# Designing an antibody Fv against ribosomal protein L29

The target is 50S ribosomal protein L29 from Planctomycetota.

Target sequence: MTELLTAEAYEQTKEKLRDLEVRLAEIEKRTDLVPRHLANVRRSYKMMMRQYLEETKLYEAKQLKQNR

Starting Fv, numbered sequentially along each chain: VH: QVQLVQSGAEMKKPGASVKVSCKASGYTFTLHDIHWVRQAPGQGLEWMGWINPYSGKTNYAQKFQDWVTMTRDTSINTAYMELRLRSDDTAVYYCARVQILNASFVLADWGQGTLVTVSS VL: DIQMTQSPSFLSASVGDRVTITCRASQGILKLLAWYQQKPGKAPKLLIYAADKLQRGVPSRFGGSGSGTEFTLTISSLQPEDFATYYCQQVLITPYTFGPGTKVEIK

This is the structural model for those sequences.
């Protein structure tokens, strides 16, 4: 079950998704980080972003159905 | 091996401020958020907020919003929590490092705690 | 804010017992729940993340389950070093609240 149940959870999840997008963009610019550690962090961020995107899309779809 | 070493115990009066330090080693400091959690004597754990050590961005629990300031110094791998003290702020203050595991984040590594005693 | 509760608040058990601790959230939190162990005078130690995943280095007698609003921590055969206080924490929305704790003592 990946469905967000409240507007507060949805808004915070969107905020977290935007924050991870910023962090990922900043990591891609870095040349001073240990390559293995960077790769692990990048992978973790992308996994989390994928989850947050799925959750927010499901909530948005539910809201459209309710507004019809 | 990840270590978070915190500054020593403090004794303060209401209205004073305390600044607790948390020195990190064993990992790349700027890649992992630091959370601050406190525990009053005989009580449970209370989440205070987090800091992103790369950007310096913070998020505070609303209860602490006007009272706490979280900062860091990346040149010495150290996070700080400064709190303007009230009489009910006696607690052990912990810093903790976030790890992201299986699309969840958790407080995987903790400092030893810093006792702040507030007496009138 | 999401309220977290735990039951029981306190339990007394013997070495070798199976122990179950329950954590409840005031709203659904998916599987975004962690369990921590804390001994007197020490910092909390992560045991379980994502409701049911064992942190590296944690003995296999610890297990977690649940999703949504109800979660359990199980110790399959209690050992002397397991006498501690156990906390759950939700990590869905700020403030990332902890449960009030469950103290496990030797009978």
């Amino acid at each position: 079950m990946t469905e967000l149940l409240t507007a507060e959870a949805y808004e915070q999840t969107k905020e977290k998704l935007r924050d991870l997008e910023v962090r990922l963009a900043e990591i891609e610019k870095r040349t001073d980080l240990v390559p293995r550690h960077l790769a692990n962090v990048r992978r973790s961020y992308k996994m989390m972003m994928r989850q947050y995107l799925e959750e927010t899309k499901l909530y948005e779809a539910k809201q459209l159905k309710q507004n019809r | 091996q990840v270590q978070l070493v915190q500054s020593g115990a403090e004794m303060k009066k209401p209205g004073a401020s305390v600044k607790v330090s948390c020195k990190a080693s064993g990992y790349t400091f700027t890649l992992h958020d630091i959370h601050w959690v406190r525990q009053a004597p005989g009580q449970g754990l209370e989440w205070m907020g987090w800091i992103n050590p790369y950007s310096g961005k913070t998020n505070y629990a609303q209860k602490f919003q006007d009272w706490v300031t979280m900062t860091r110094d990346t040149s010495i791998n150290t996070a700080y929590m400064e709190l303007r003290l009230r009489s009910d702020d006696t607690a052990v203050y912990y810093c903790a490092r976030v790890q992201i595991l299986n699309a969840s984040f958790v407080l995987a590594d903790w400092g030893q705690g810093t006792l702040v005693t507030v007496s009138s | 804010d999401i309220q977290m509760t735990q039951s029981p608040s306190f339990l007394s058990a013997s070495v070798g017992d199976r122990v179950t601790i329950t954590c409840r959230a005031s709203q659904g939190i998916l599987k975004l729940l962690a369990w921590y162990q804390q001994k007197p005078g020490k910092a909390p130690k992560l045991l379980i993340y994502a409701a049911d995943k064992l942190q590296r280095g944690v003995p296999s007698r610890f297990g977690g389950s649940g999703s949504g609003t109800e979660f359990t921590l199980t110790i399959s055969s209690l050992q002397p070093e397991d006498f501690a206080t156990y906390y759950c924490q939700q990590v869905l929305i700020t403030p990332y609240t902890f449960g009030p704790g469950t103290k496990v003592e030797i009978k």

All structures and binding outcomes here are computed estimates, and none has been measured.

## Design 1

Predicted binding verdict for heavy-chain L31V + K57H with light-chain Y96W: worsened. In the starting design, heavy-chain L31 in CDR-H1 rests against target I27 and V41, heavy-chain K57 has no stable partner, and light-chain Y96 only grazes target K16. The shorter valine may underfill that hydrophobic patch, but the variant cannot be placed reliably on the target, and no single change can be blamed.

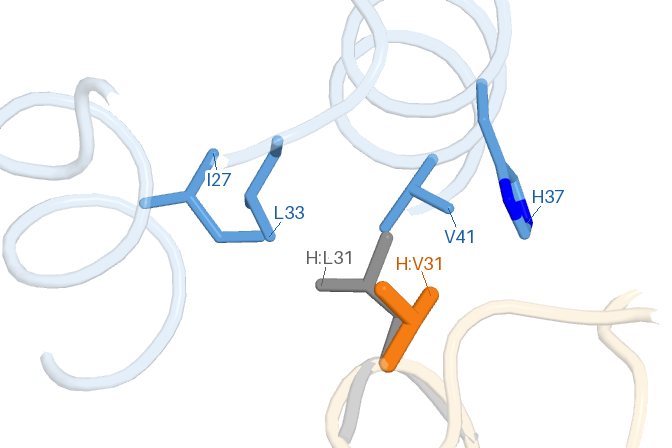
Heavy-chain L31V, overlaid on the earlier pose near target I27, L33, H37 and V41, with the old side chain gray, the new one orange and target residues blue. Dashes in these pictures mark polar contacts in a single prediction; the description keeps to bonds found in a majority of the models.

## Design 2

With heavy-chain F105Y and light-chain G28L + I93R, predicted affinity declines from the current lead, still the starting design. Of the three original residues, only light-chain I93 in CDR-L3 makes substantial contact, lying against target E8, A9 and Q12. A long, charged arginine may fit poorly there, although the modelled complex is too uncertain to show this.

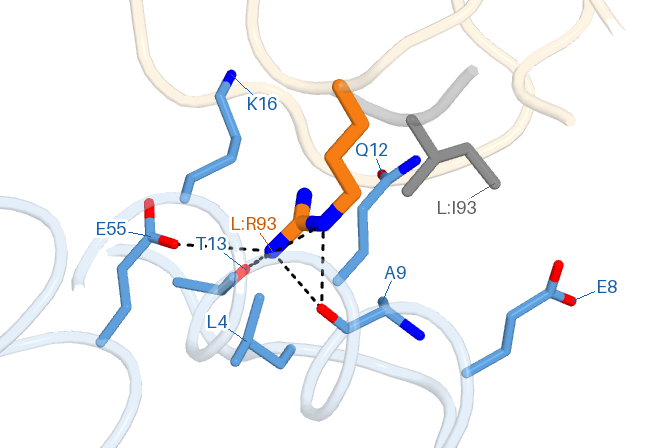
Light-chain I93R among target L4, E8, A9, Q12, T13, K16 and E55.

## Design 3

Light-chain Y96F probably leaves the binder holding the target about as tightly. Either ring merely brushes target K16, so the hydroxyl seems dispensable. Contacts elsewhere shift with no net effect, and the change is not kept.

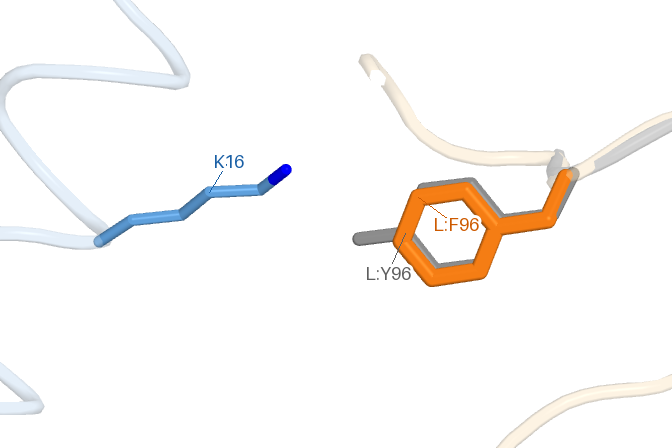
Light-chain Y96F beside target K16.

## Design 4

The predicted verdict on heavy-chain N52S with light-chain I93L + T94S is much weaker binding. Heavy-chain N52 has only a marginal contact with target R23, whereas light-chain I93 and T94 hold the target helix around Q12, with T94 hydrogen-bonding through both backbone and side chain. Losing two neighboring beta-branched residues could reshape CDR-L3, but no dependable pose emerges to check that idea.

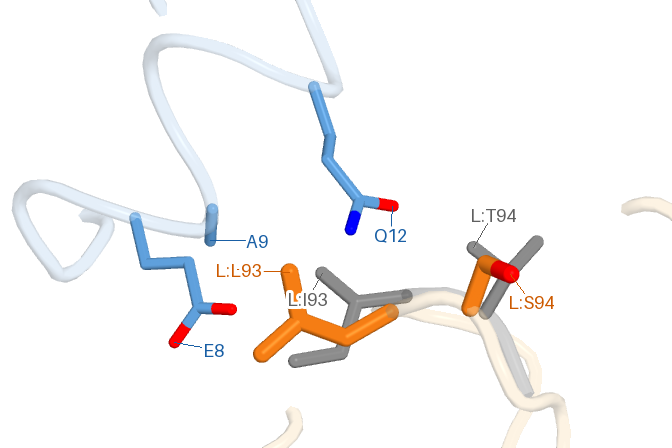
Light-chain I93L + T94S near target E8, A9 and Q12.

## Design 5

For heavy-chain T30Y, predicted affinity shows no real departure from the current lead. Threonine scarcely reaches target R30, while tyrosine hydrogen-bonds to target R30 and D32 and lies against R30 and L33. Meanwhile, heavy-chain T28 loses its hydrogen bond to target H37, which may offset the gain. We keep T30.

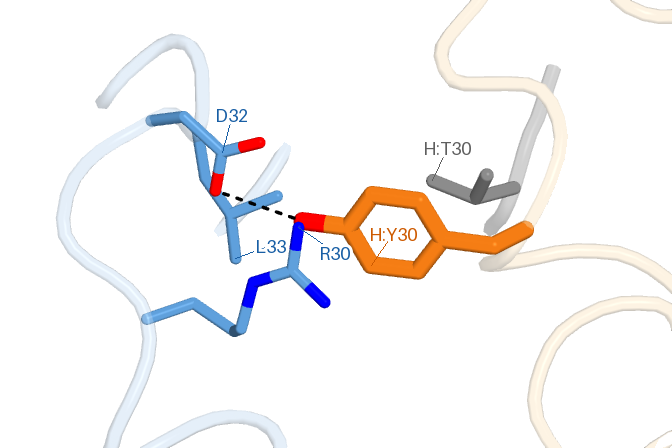
Heavy-chain T30Y with target R30, D32 and L33.

## Design 6

Light-chain T94V is expected to leave binding about as tight as before. Valine has threonine's shape without its hydroxyl, so the side-chain hydrogen bond to target Q12 disappears while the backbone bond survives. The hydroxyl apparently contributes little. The current lead stands.

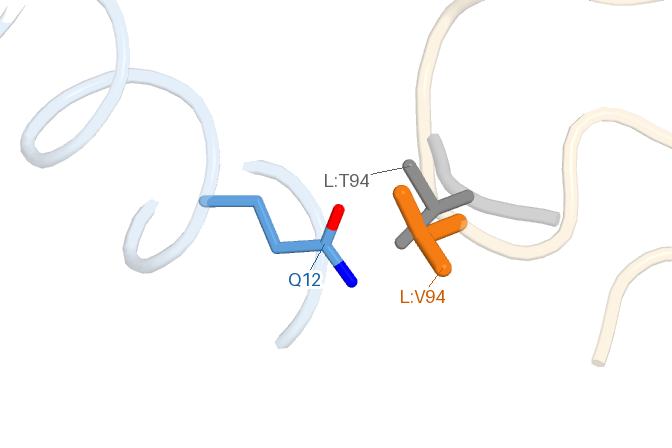
Light-chain T94V next to target Q12.

## Design 7

Predicted binding verdict for heavy-chain Q99E with light-chain L32R + I93V: greatly improved. Light-chain L32 in CDR-L1 has no lasting contact, but arginine reaches target Y52 and forms a salt bridge with E55, despite approaching the positive K16. Light-chain V93 retains isoleucine's contacts with target E8, A9 and Q12. Heavy-chain position 99 has no consistent target contact before or after.

The arginine offers the most visible explanation, but three changes arrive together. All three enter the current lead.

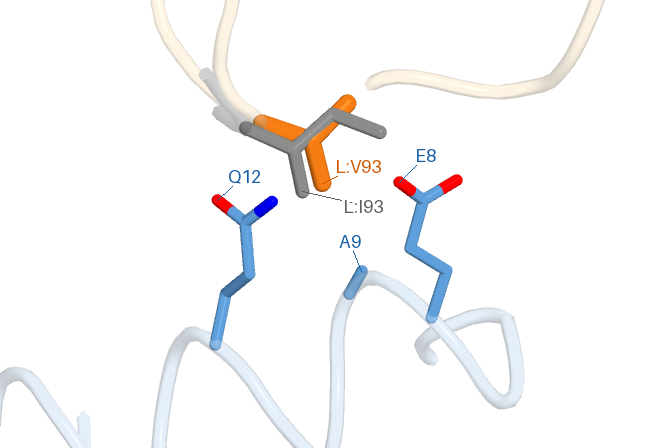
Light-chain I93V against target E8, A9 and Q12.

## Design 8

Heavy-chain T28I + A103V with light-chain V93G brings a decline in predicted affinity. Both heavy-chain changes add packing: I28 reaches target H37 as well as L33, and V103 reaches M47 as well as Q51. Light-chain G93, however, gives up valine's packing against target E8, A9 and Q12. That loss, perhaps with a floppier loop, plausibly outweighs the additions.

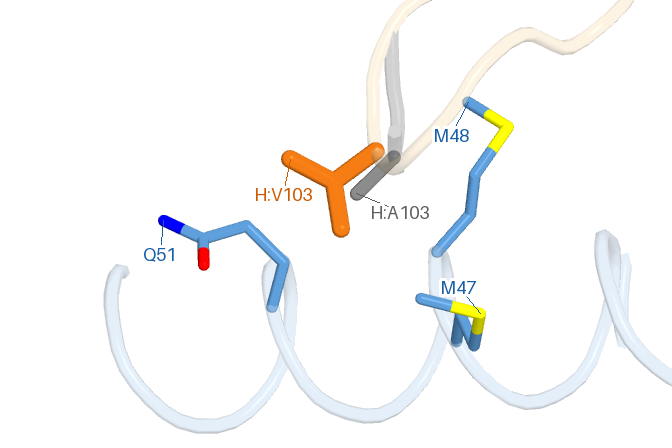
Heavy-chain A103V near target M47, M48 and Q51.

## Design 9

Light-chain R32Q probably leaves the binder just as tightly bound. Glutamine loses the salt bridge to target E55 and only skims Q51, Y52 and E55, but it also removes the positive charge near target K16. These effects may cancel. The salt bridge alone is therefore an unlikely explanation for the gain in design 7. R32 stays.

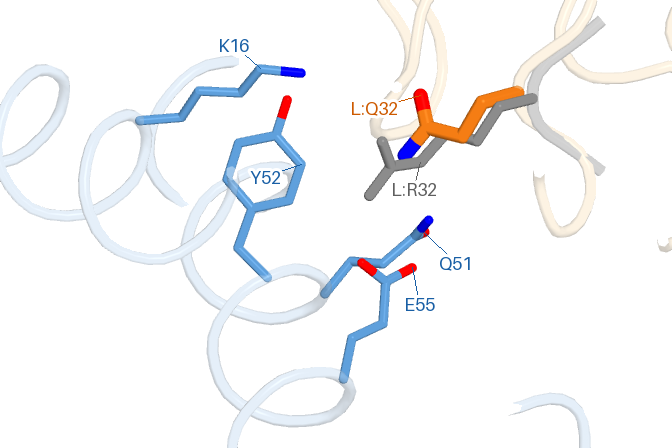
Light-chain R32Q among target K16, Q51, Y52 and E55.

## Design 10

For heavy-chain N52S with light-chain L92G + V93G + T94K, the predicted verdict is far weaker binding. The light-chain glycines remove packing around target A9, and the backbone hydrogen bonds from positions 92 and 94 to target K16 and Q12 vanish. Light-chain K94 finds a salt bridge with target E15, while heavy-chain position 52 remains marginal. One new charge pair seems unable to replace a closely fitted CDR-L3.

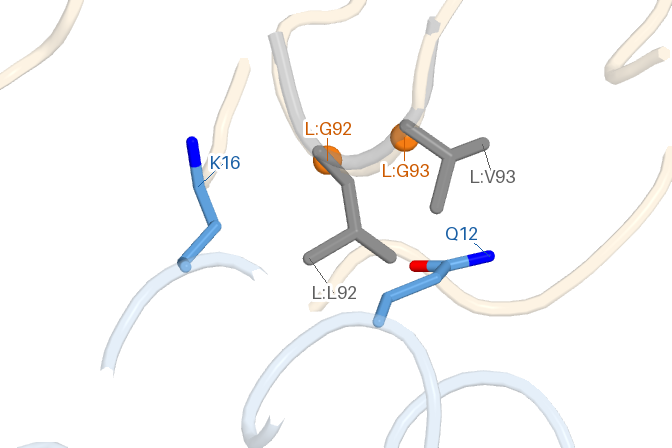
Light-chain L92G + V93G near target Q12 and K16, with the old binder overlaid on the new pose.

## Design 11

With heavy-chain A103D, predicted affinity stays level with the current lead. Aspartate in this CDR-H3 position sits against target Q51, as alanine does. Tolerance of a charge suggests that the site is partly exposed to solvent. The change is not adopted.

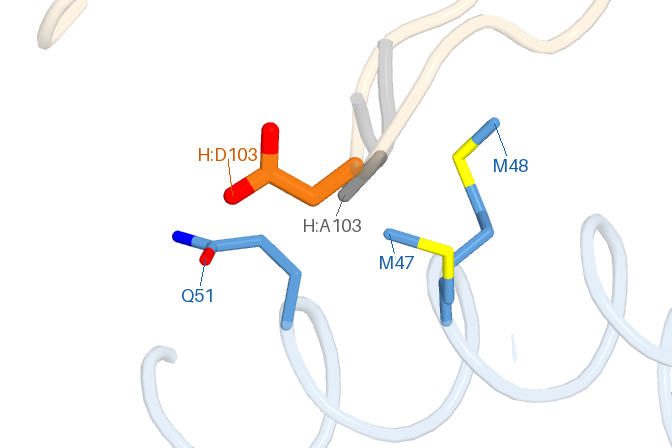
Heavy-chain A103D beside target M47, M48 and Q51.

## Design 12

Light-chain T94N is predicted to make the binder hold the target more tightly. Like valine in design 6, asparagine keeps only the backbone hydrogen bond to target Q12, so local contacts do not explain the gain. Farther away, heavy-chain K57 gains a salt bridge with target D19, and heavy-chain T30 and Y54 engage target R30, while Y54 loses a hydrogen bond to target E26. A small shift in the whole pose may be responsible. N94 joins the current lead.

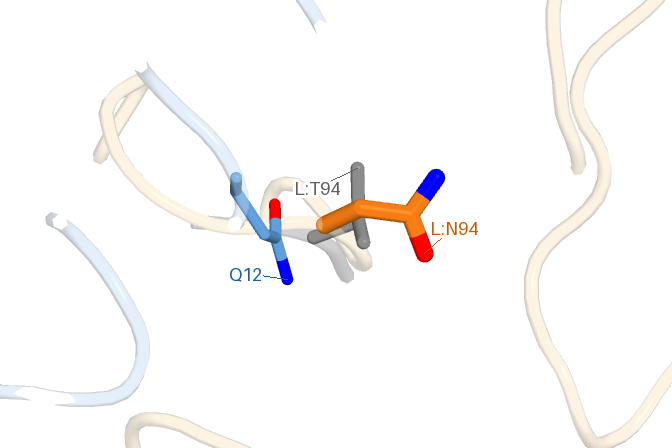
Light-chain T94N at target Q12.

## Design 13

Predicted binding verdict for heavy-chain Y54E + K57R + A103L with light-chain L92Q: improved. In CDR-H2, heavy-chain E54 gives up tyrosine's packing against target E26 but adds a salt bridge to R30, and heavy-chain R57 preserves the bridge to target D19. Heavy-chain L103 extends from target Q51 onto M47 and M48, whose nonpolar side chains suit leucine. Light-chain Q92 loses contact with target L5 but keeps A9 and the backbone bond to K16.

Charge pairing and wider hydrophobic contact are both plausible contributors, and neither is isolated. All four changes carry forward.

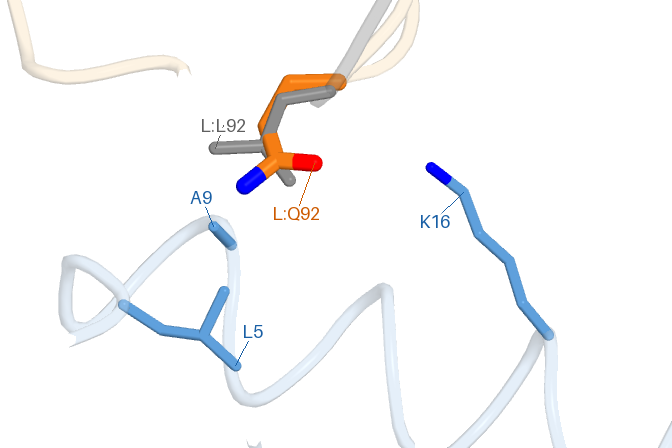
Light-chain L92Q with target L5, A9 and K16.

## Design 14

Under heavy-chain D33E + R57L with light-chain L30S, predicted affinity falls sharply from the current lead. Heavy-chain E33 still pairs with target R23, but its longer side chain brings negative charge near target D19. Heavy-chain L57 cannot form arginine's salt bridge with that same aspartate. Light-chain S30 also loses leucine's packing against target E3 and E55. Any of these could hurt, and the first two may compound each other.

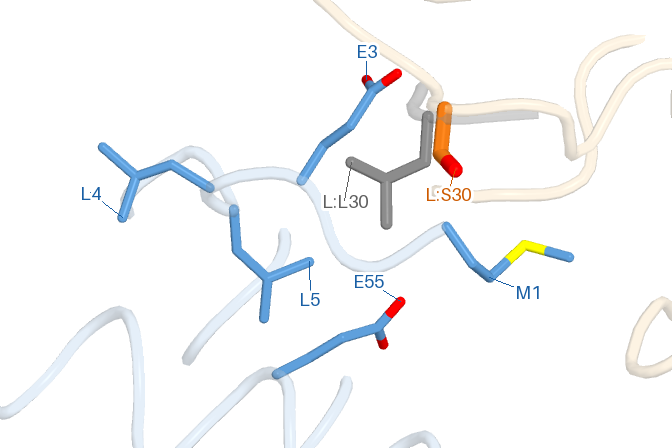
Light-chain L30S near target M1, E3, L4, L5 and E55.

## Design 15

Heavy-chain T30Y + I100T with light-chain R32K probably leaves binding about as tight. Heavy-chain Y30 reaches target R30 and D32, and again heavy-chain T28 loses its bond to target H37. Heavy-chain T100 stays against target Y45 and trades packing with S44 for a backbone hydrogen bond. Light-chain K32 keeps the salt bridge to target E55 but loses contact with Y52. Gains and losses appear to balance, and none of these changes is kept.

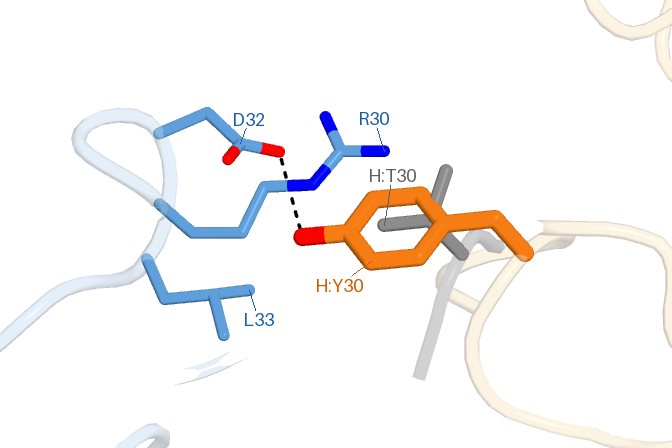
Heavy-chain T30Y alongside target R30, D32 and L33.

## What this target asks of a binder

Design 13 is the best overall, with a confidently modelled interface and much stronger predicted binding than the start. It carries heavy-chain Y54E + K57R + Q99E + A103L and light-chain L32R + L92Q + I93V + T94N.

Final sequence: VH: QVQLVQSGAEMKKPGASVKVSCKASGYTFTLHDIHWVRQAPGQGLEWMGWINPESGRTNYAQKFQDWVTMTRDTSINTAYMELRLRSDDTAVYYCARVEILNLSFVLADWGQGTLVTVSS VL: DIQMTQSPSFLSASVGDRVTITCRASQGILKRLAWYQQKPGKAPKLLIYAADKLQRGVPSRFGGSGSGTEFTLTISSLQPEDFATYYCQQVQVNPYTFGPGTKVEIK

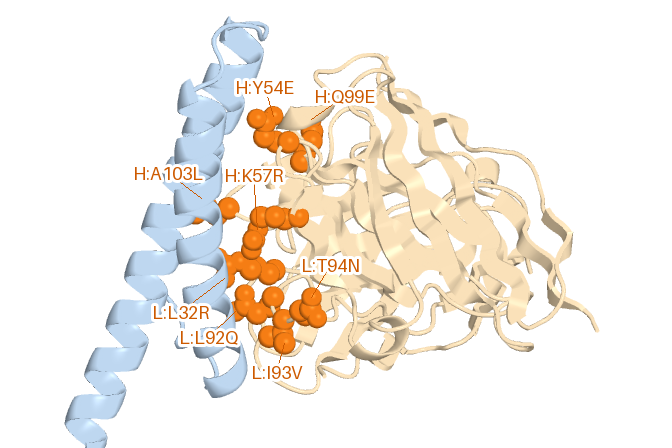
The final complex, with the target pale blue, the binder pale orange and side chains that differ from the start as orange spheres.

The predictions favor a CDR-L3 fitted closely to the target helix spanning E8 to K16. That means a compact, branched hydrophobic residue at light-chain 93 and backbone hydrogen bonds from light-chain 92 and 94. Asparagine at 94 is the only change that improves predicted binding when tested alone.

On the heavy chain, they favor complementary charges: D33 for target R23, E54 for target R30, and R57 for target D19. Leucines supply packing, with heavy-chain L31 against target L33, H37, L38 and V41, heavy-chain L103 against target M47, M48 and Q51, and light-chain L30 against target E3 and E55. These preferences rest on contacts and grouped changes, so they are less certain. Light-chain 32 accepts arginine or glutamine, and heavy-chain 100 appears to tolerate threonine as well as isoleucine against target Y45.

The predictions argue against glycines at light-chain 92 and 93, shrinking heavy-chain L31 or light-chain L30, and placing negative charge near target D19 while removing its positive partner. They also give no reason to add contacts for their own sake, since tyrosine at heavy-chain 30 makes several without improving predicted binding.